The target is a DUF1311 domain-containing protein from Kingella.

Target sequence: MKKRATIALVFALIAGSAQANTPAAESEYDPRDYPKMTQCFNAAEQANNGILADFDAQDCYQDEISRQEKRMNAALAKLNARKPAQKAQLKREQARWLNKRKADSDKEFEGPATNGYGVMLKMTADRADALEKRLAR

Starting nanobody, numbered sequentially along the chain: QVQLQESGGGLVQPGGSLRLSCAASGDISSLYVMGWYRQSPGKQRELVATIMNGDITYHVYSVKGRFTISRENAKNAWYLQMNSLKPEDTGVYYCHARKEGQPSSWGQGTQVTVSS

All structures and outcomes here come from model predictions, and none has been measured experimentally.

The first design combines Asn53→Asp in CDR2 with Arg98→Ser in CDR3, and is predicted to weaken binding sharply. No reliable pose emerges. In the starting nanobody, Asn53 hydrogen-bonds to target Glu69, and Arg98 forms salt bridges with target Asp59 and Asp63. Adding a negative charge and removing a positive one probably both suit this acidic surface poorly.

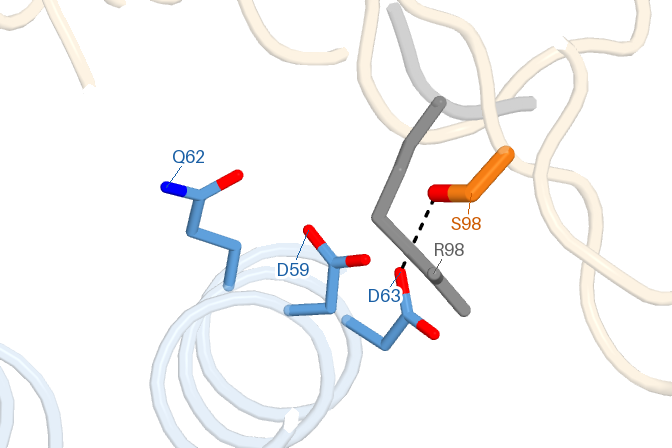
Arg98→Ser near target Asp59, Gln62 and Asp63, with the old side chain in gray, the new one in orange and target residues in blue. Dashes in these pictures mark polar contacts in a single prediction; only those that persist from model to model count as bonds in the text.

With Thr50→Ile and Ile56→Tyr, both in CDR2, predicted binding weakens. Thr50 only grazes the target, whereas Ile50 packs against target Tyr117. Position 56 trades a faint contact with target Arg101 for an equally faint one with Met120. These contacts do not explain the loss.

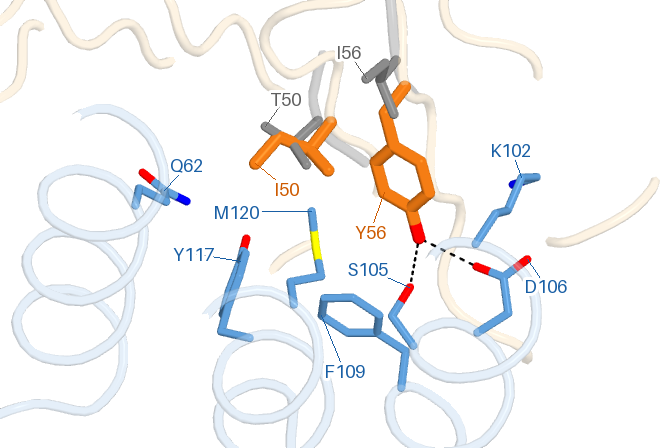
Ile56→Tyr and Thr50→Ile, with target residues including Gln62, Tyr117 and Met120.

Pairing Tyr58→Trp in CDR2 with Glu100→Arg in CDR3 is predicted to weaken binding greatly. Tyr58 normally rests on target Phe109 and Met120, and Glu100 forms a salt bridge with target Lys70. The charge reversal could repel that lysine, and the larger ring might not fit, but the model gives no dependable pose to check either idea against.

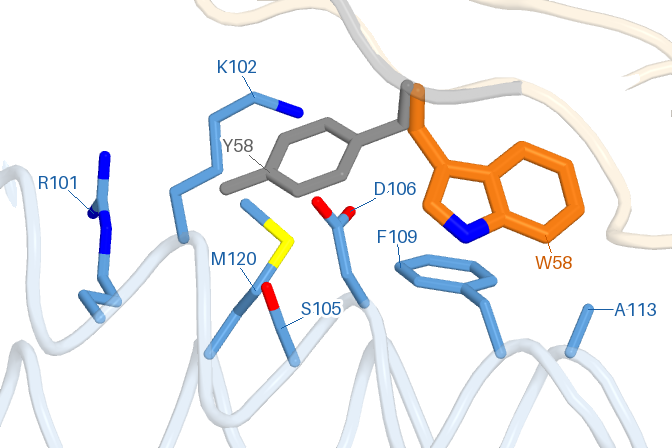
Tyr58→Trp laid onto the earlier design's pose, with target residues including Phe109 and Met120.

Asn53→Asp together with Arg98→Tyr also brings a large predicted loss of binding. Again the complex cannot be placed with confidence. Tyrosine has bulk, but lacks the charge that pairs Arg98 with the target's aspartates, while Asp53 would face target Glu69.

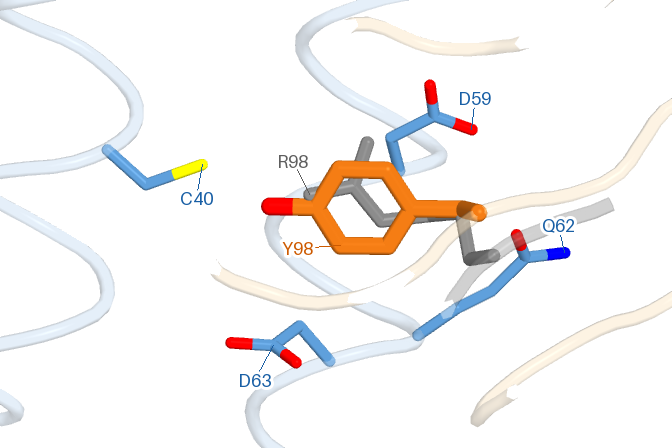
Arg98→Tyr beside target Cys40, Asp59, Gln62 and Asp63.

Tyr58→Asn alone leaves predicted binding about the same. Asn58 still packs against target Phe109 but no longer against Met120. The tyrosine ring therefore seems dispensable, and the starting nanobody remains the current lead.

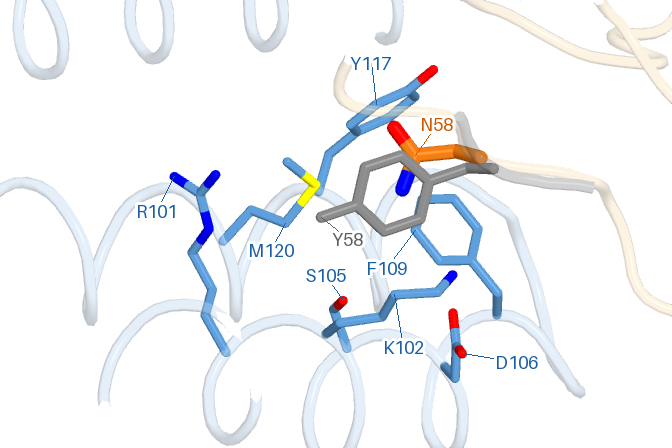
Tyr58→Asn, with target residues including Phe109, Tyr117 and Met120.

Next come Tyr32→Arg in CDR1 and Asn53→Arg, which together are predicted to weaken binding severely. Tyr32 lies against target Gln62, Asp63 and Ser66 and hydrogen-bonds to Asp63, while Asn53 meets target Glu69. Arginines look like good partners for those acids, yet no convincing pose forms. They may be too long, or too close to target Lys70 and Arg101.

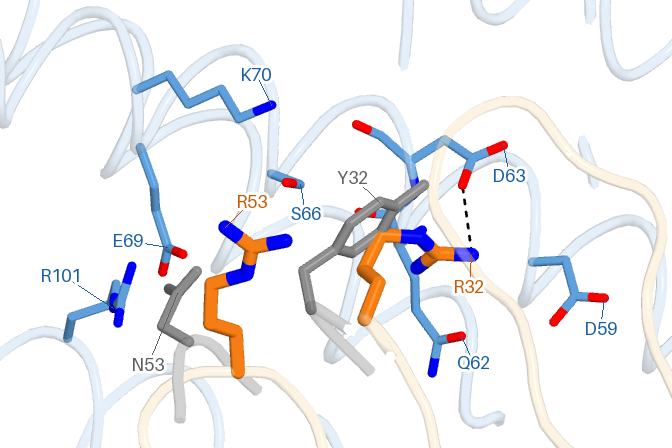
Tyr32→Arg and Asn53→Arg, with target residues including Asp63, Ser66, Glu69 and Lys70.

Binding is predicted to weaken when Thr57→Tyr in CDR2 accompanies Ser104→Lys in CDR3. Lys104 exchanges the serine's hydrogen bond to target Asp59 for salt bridges with target Asp56 and Asp59. However, Thr57's backbone hydrogen bond to target Lys102 disappears, and Tyr57 finds no lasting contact. Nanobody Trp106 also takes over from Arg45 against target Phe55. The new charge pairs apparently fail to offset the other changes.

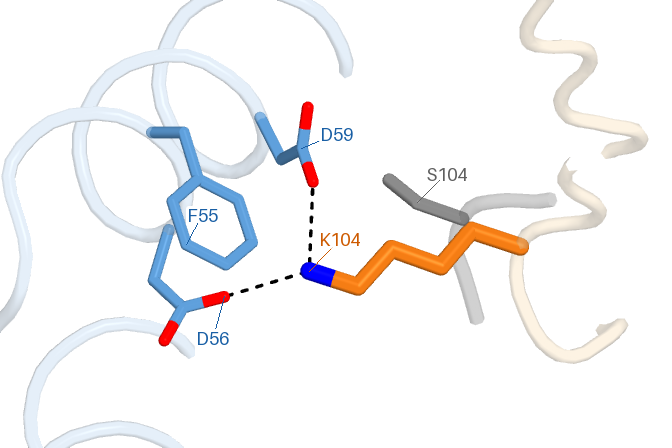
Ser104→Lys near target Phe55, Asp56 and Asp59.

The neighbouring CDR2 replacements Ile56→Val and Thr57→Trp are predicted to strengthen binding. Trp57 spreads across target Lys102, Ser105, Asp106, Phe109 and Met120, and the backbone hydrogen bond to Lys102 passes from nanobody position 57 to Val56. Nanobody His59 replaces Tyr58 against target Phe109. The broad tryptophan contact is a plausible cause, although the valine may also contribute. This design becomes the current lead.

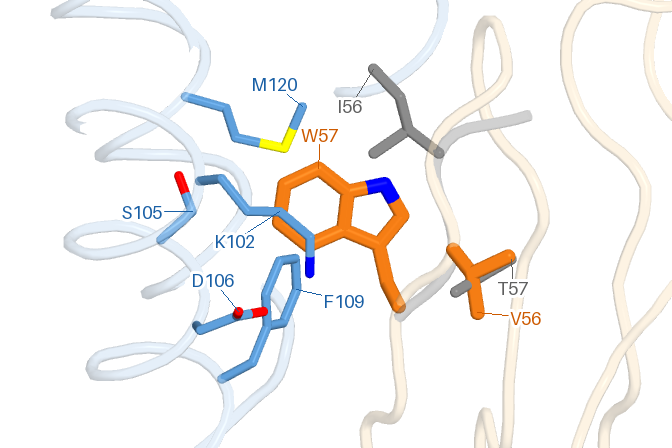
Thr57→Trp and Ile56→Val, with the old binder laid onto the new pose beside target Lys102, Ser105, Asp106, Phe109 and Met120.

On that background, Tyr58→Ile is predicted to strengthen binding further. Tyr58 has only a marginal contact with target Phe109 in the lead, whereas Ile58 packs against Phe109 and Tyr117. A compact, branched hydrophobic side chain seems to fit these rings better than tyrosine does. The backbone bond to target Lys102 moves from Val56 to Trp57, which stops packing against that lysine. Ile58 joins Val56 and Trp57 in the current lead.

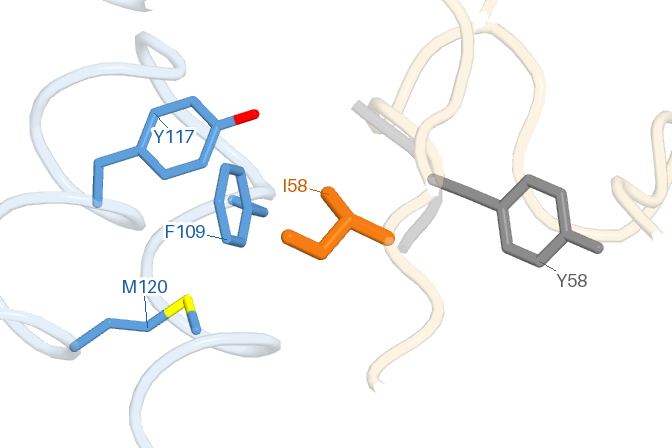
Tyr58→Ile beside target Phe109, Tyr117 and Met120.

Ser104→Arg, tested alone, weakens predicted binding. Arg104 packs against target Phe55 and forms a salt bridge with target Asp59, but nanobody His96 loses its hydrogen bond to that aspartate. Serine already bonds to Asp59 alongside His96 and Arg98, so a long cation may crowd a site that is well supplied with partners.

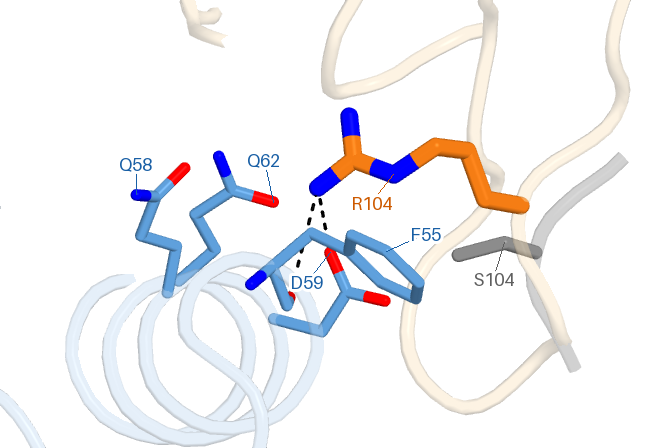
Ser104→Arg near target Phe55, Gln58, Asp59 and Gln62.

Combining Tyr32→Asn with the reversion Trp57→Thr is predicted to strengthen binding. Asn32 gives up the tyrosine's packing and its bond to target Asp63, and hydrogen-bonds to target Ser66 instead. Thr57 only brushes target Lys102, without the backbone bond. Meanwhile, nanobody Glu100 gains packing against target Asp63 and Arg67, plus a salt bridge with Arg67. Removing the tyrosine ring may let CDR3 settle closer, though neither replacement is isolated. The current lead now carries Asn32, Val56 and Ile58, so the tryptophan is not needed in this setting.

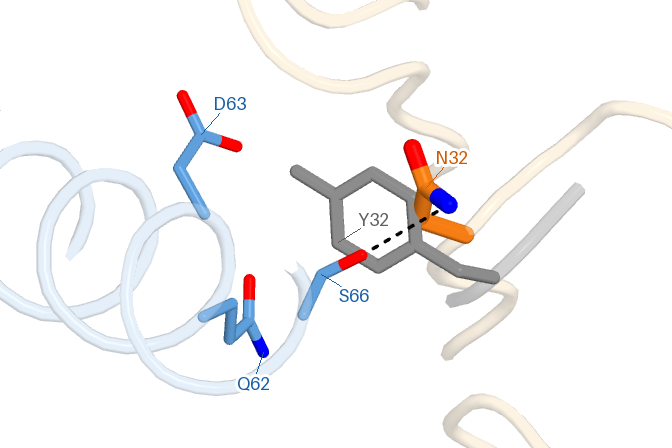
Tyr32→Asn beside target Gln62, Asp63 and Ser66.

For Val33→Leu in CDR1 with Asn53→Ile, the prediction is weaker binding. Leu33 packs against target Gln62 just as valine does. Asn53, which hydrogen-bonds to target Ser66 in the current lead, gives way to a hydrophobic side chain lying against Ser66, Glu69 and Lys70. Nanobody Asn32 also loses its bond to Ser66, and Ile58 slips off target Tyr117. Trading hydrogen bonds for nonpolar contact probably suits this polar patch badly.

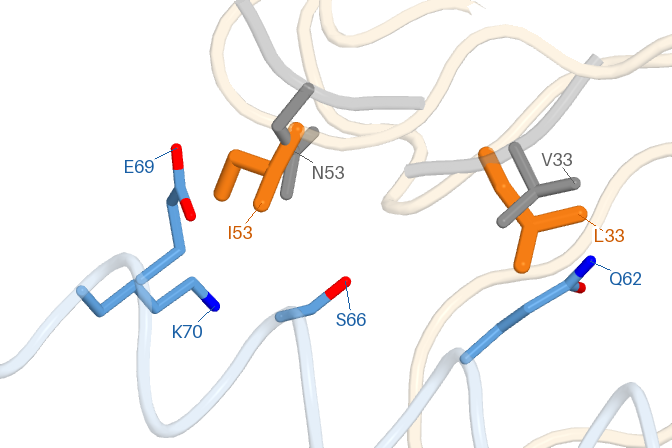
Asn53→Ile and Val33→Leu near target Gln62, Ser66, Glu69 and Lys70.

A design with Val56→Leu and Ser104→Gly is predicted to weaken binding substantially. Leu56 packs against target Arg101 and Met120, which valine hardly reaches, but glycine cannot keep the serine's hydrogen bond to target Asp59. Other polar links go too: nanobody Asn32 to target Ser66, Glu100 to target Lys70, and the Gly101 backbone to target Asp63. Either replacement could be unsettling the loops.

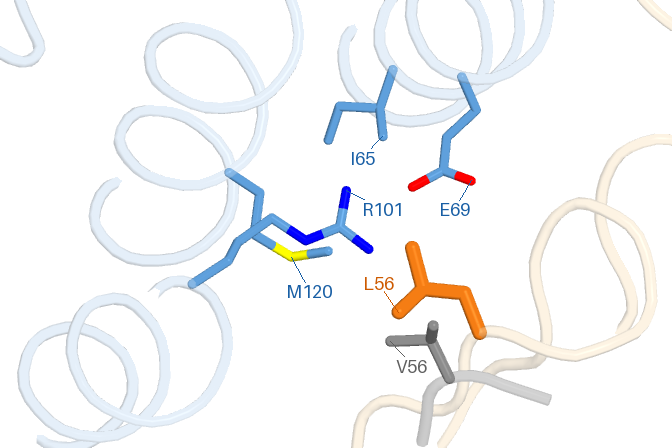
Val56→Leu beside target Ile65, Glu69, Arg101 and Met120.

Predicted binding also falls steeply with Val56→Leu and the CDR3 replacement His96→Leu. Leu56 now contacts target Glu69, Arg101 and Met120, while Leu96 scarcely touches target Asp59, the histidine's hydrogen-bond partner. This design and the previous one share both Leu56 and a lost bond to Asp59, so the two possible causes cannot be separated.

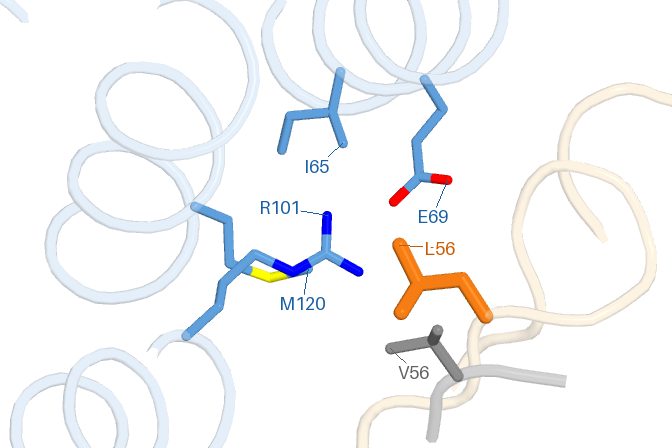
Val56→Leu in the design with Leu96, near target Ile65, Glu69, Arg101 and Met120.

Ile58→Phe with Arg98→Tyr is predicted to weaken binding by a wide margin. Phe58 contacts the same target residues as isoleucine: Phe109, Tyr117 and Met120. Tyr98 packs against target Cys40, Asp59 and Asp63, but the salt bridges are gone. The pose shifts, with nanobody Met52 leaving target Ile65 and Tyr61 leaving target Glu110. Lost charge pairing is a likely cause, consistent with the earlier Arg98 replacements, though each of those also came with a second change.

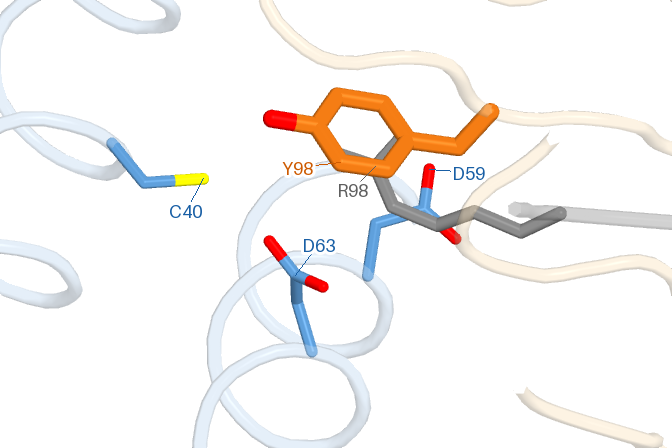
Arg98→Tyr beside target Cys40, Asp59 and Asp63.

The best design overall carries Tyr32→Asn, Ile56→Val and Tyr58→Ile. It is predicted to bind far more strongly than the starting nanobody, and its interface is modelled with confidence.

Final sequence: QVQLQESGGGLVQPGGSLRLSCAASGDISSLNVMGWYRQSPGKQRELVATIMNGDVTIHVYSVKGRFTISRENAKNAWYLQMNSLKPEDTGVYYCHARKEGQPSSWGQGTQVTVSS

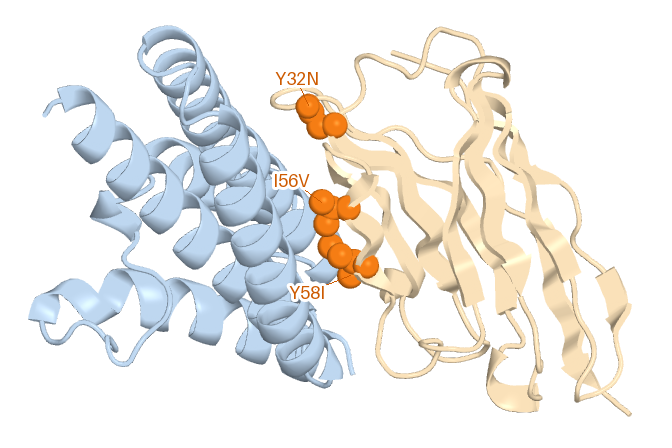
The final complex, with the target in pale blue, the nanobody in pale orange and the side chains that differ from the start as orange spheres.

The predictions favor a binder that matches this target's charged helical surface closely. Target Asp59 and Asp63 call for a positive Arg98, with His96 and a small Ser104 hydrogen-bonding to Asp59. Target Arg67 and Lys70 pair with a negative Glu100, and target Ser66 suits short, neutral polar side chains such as Asn32 and Asn53.

Hydrophobic contact is favored around target Phe109, Tyr117 and Met120, where the nanobody supplies a branched Ile58, supported by Met52 and framework Leu47. Framework Tyr37 and Trp106 cover target Phe55, although Leu47, Tyr37, Met52 and Trp106 are never varied here.

The clearest thing to avoid is a long positive side chain at nanobody position 104. Paired replacements also argue against removing Arg98, reversing the charge at 100, putting charged or hydrophobic residues at 53, enlarging Val56, or giving up hydrogen bonds to target Asp59. Extra packing repeatedly fails to improve predicted binding when these polar contacts are lost along the way.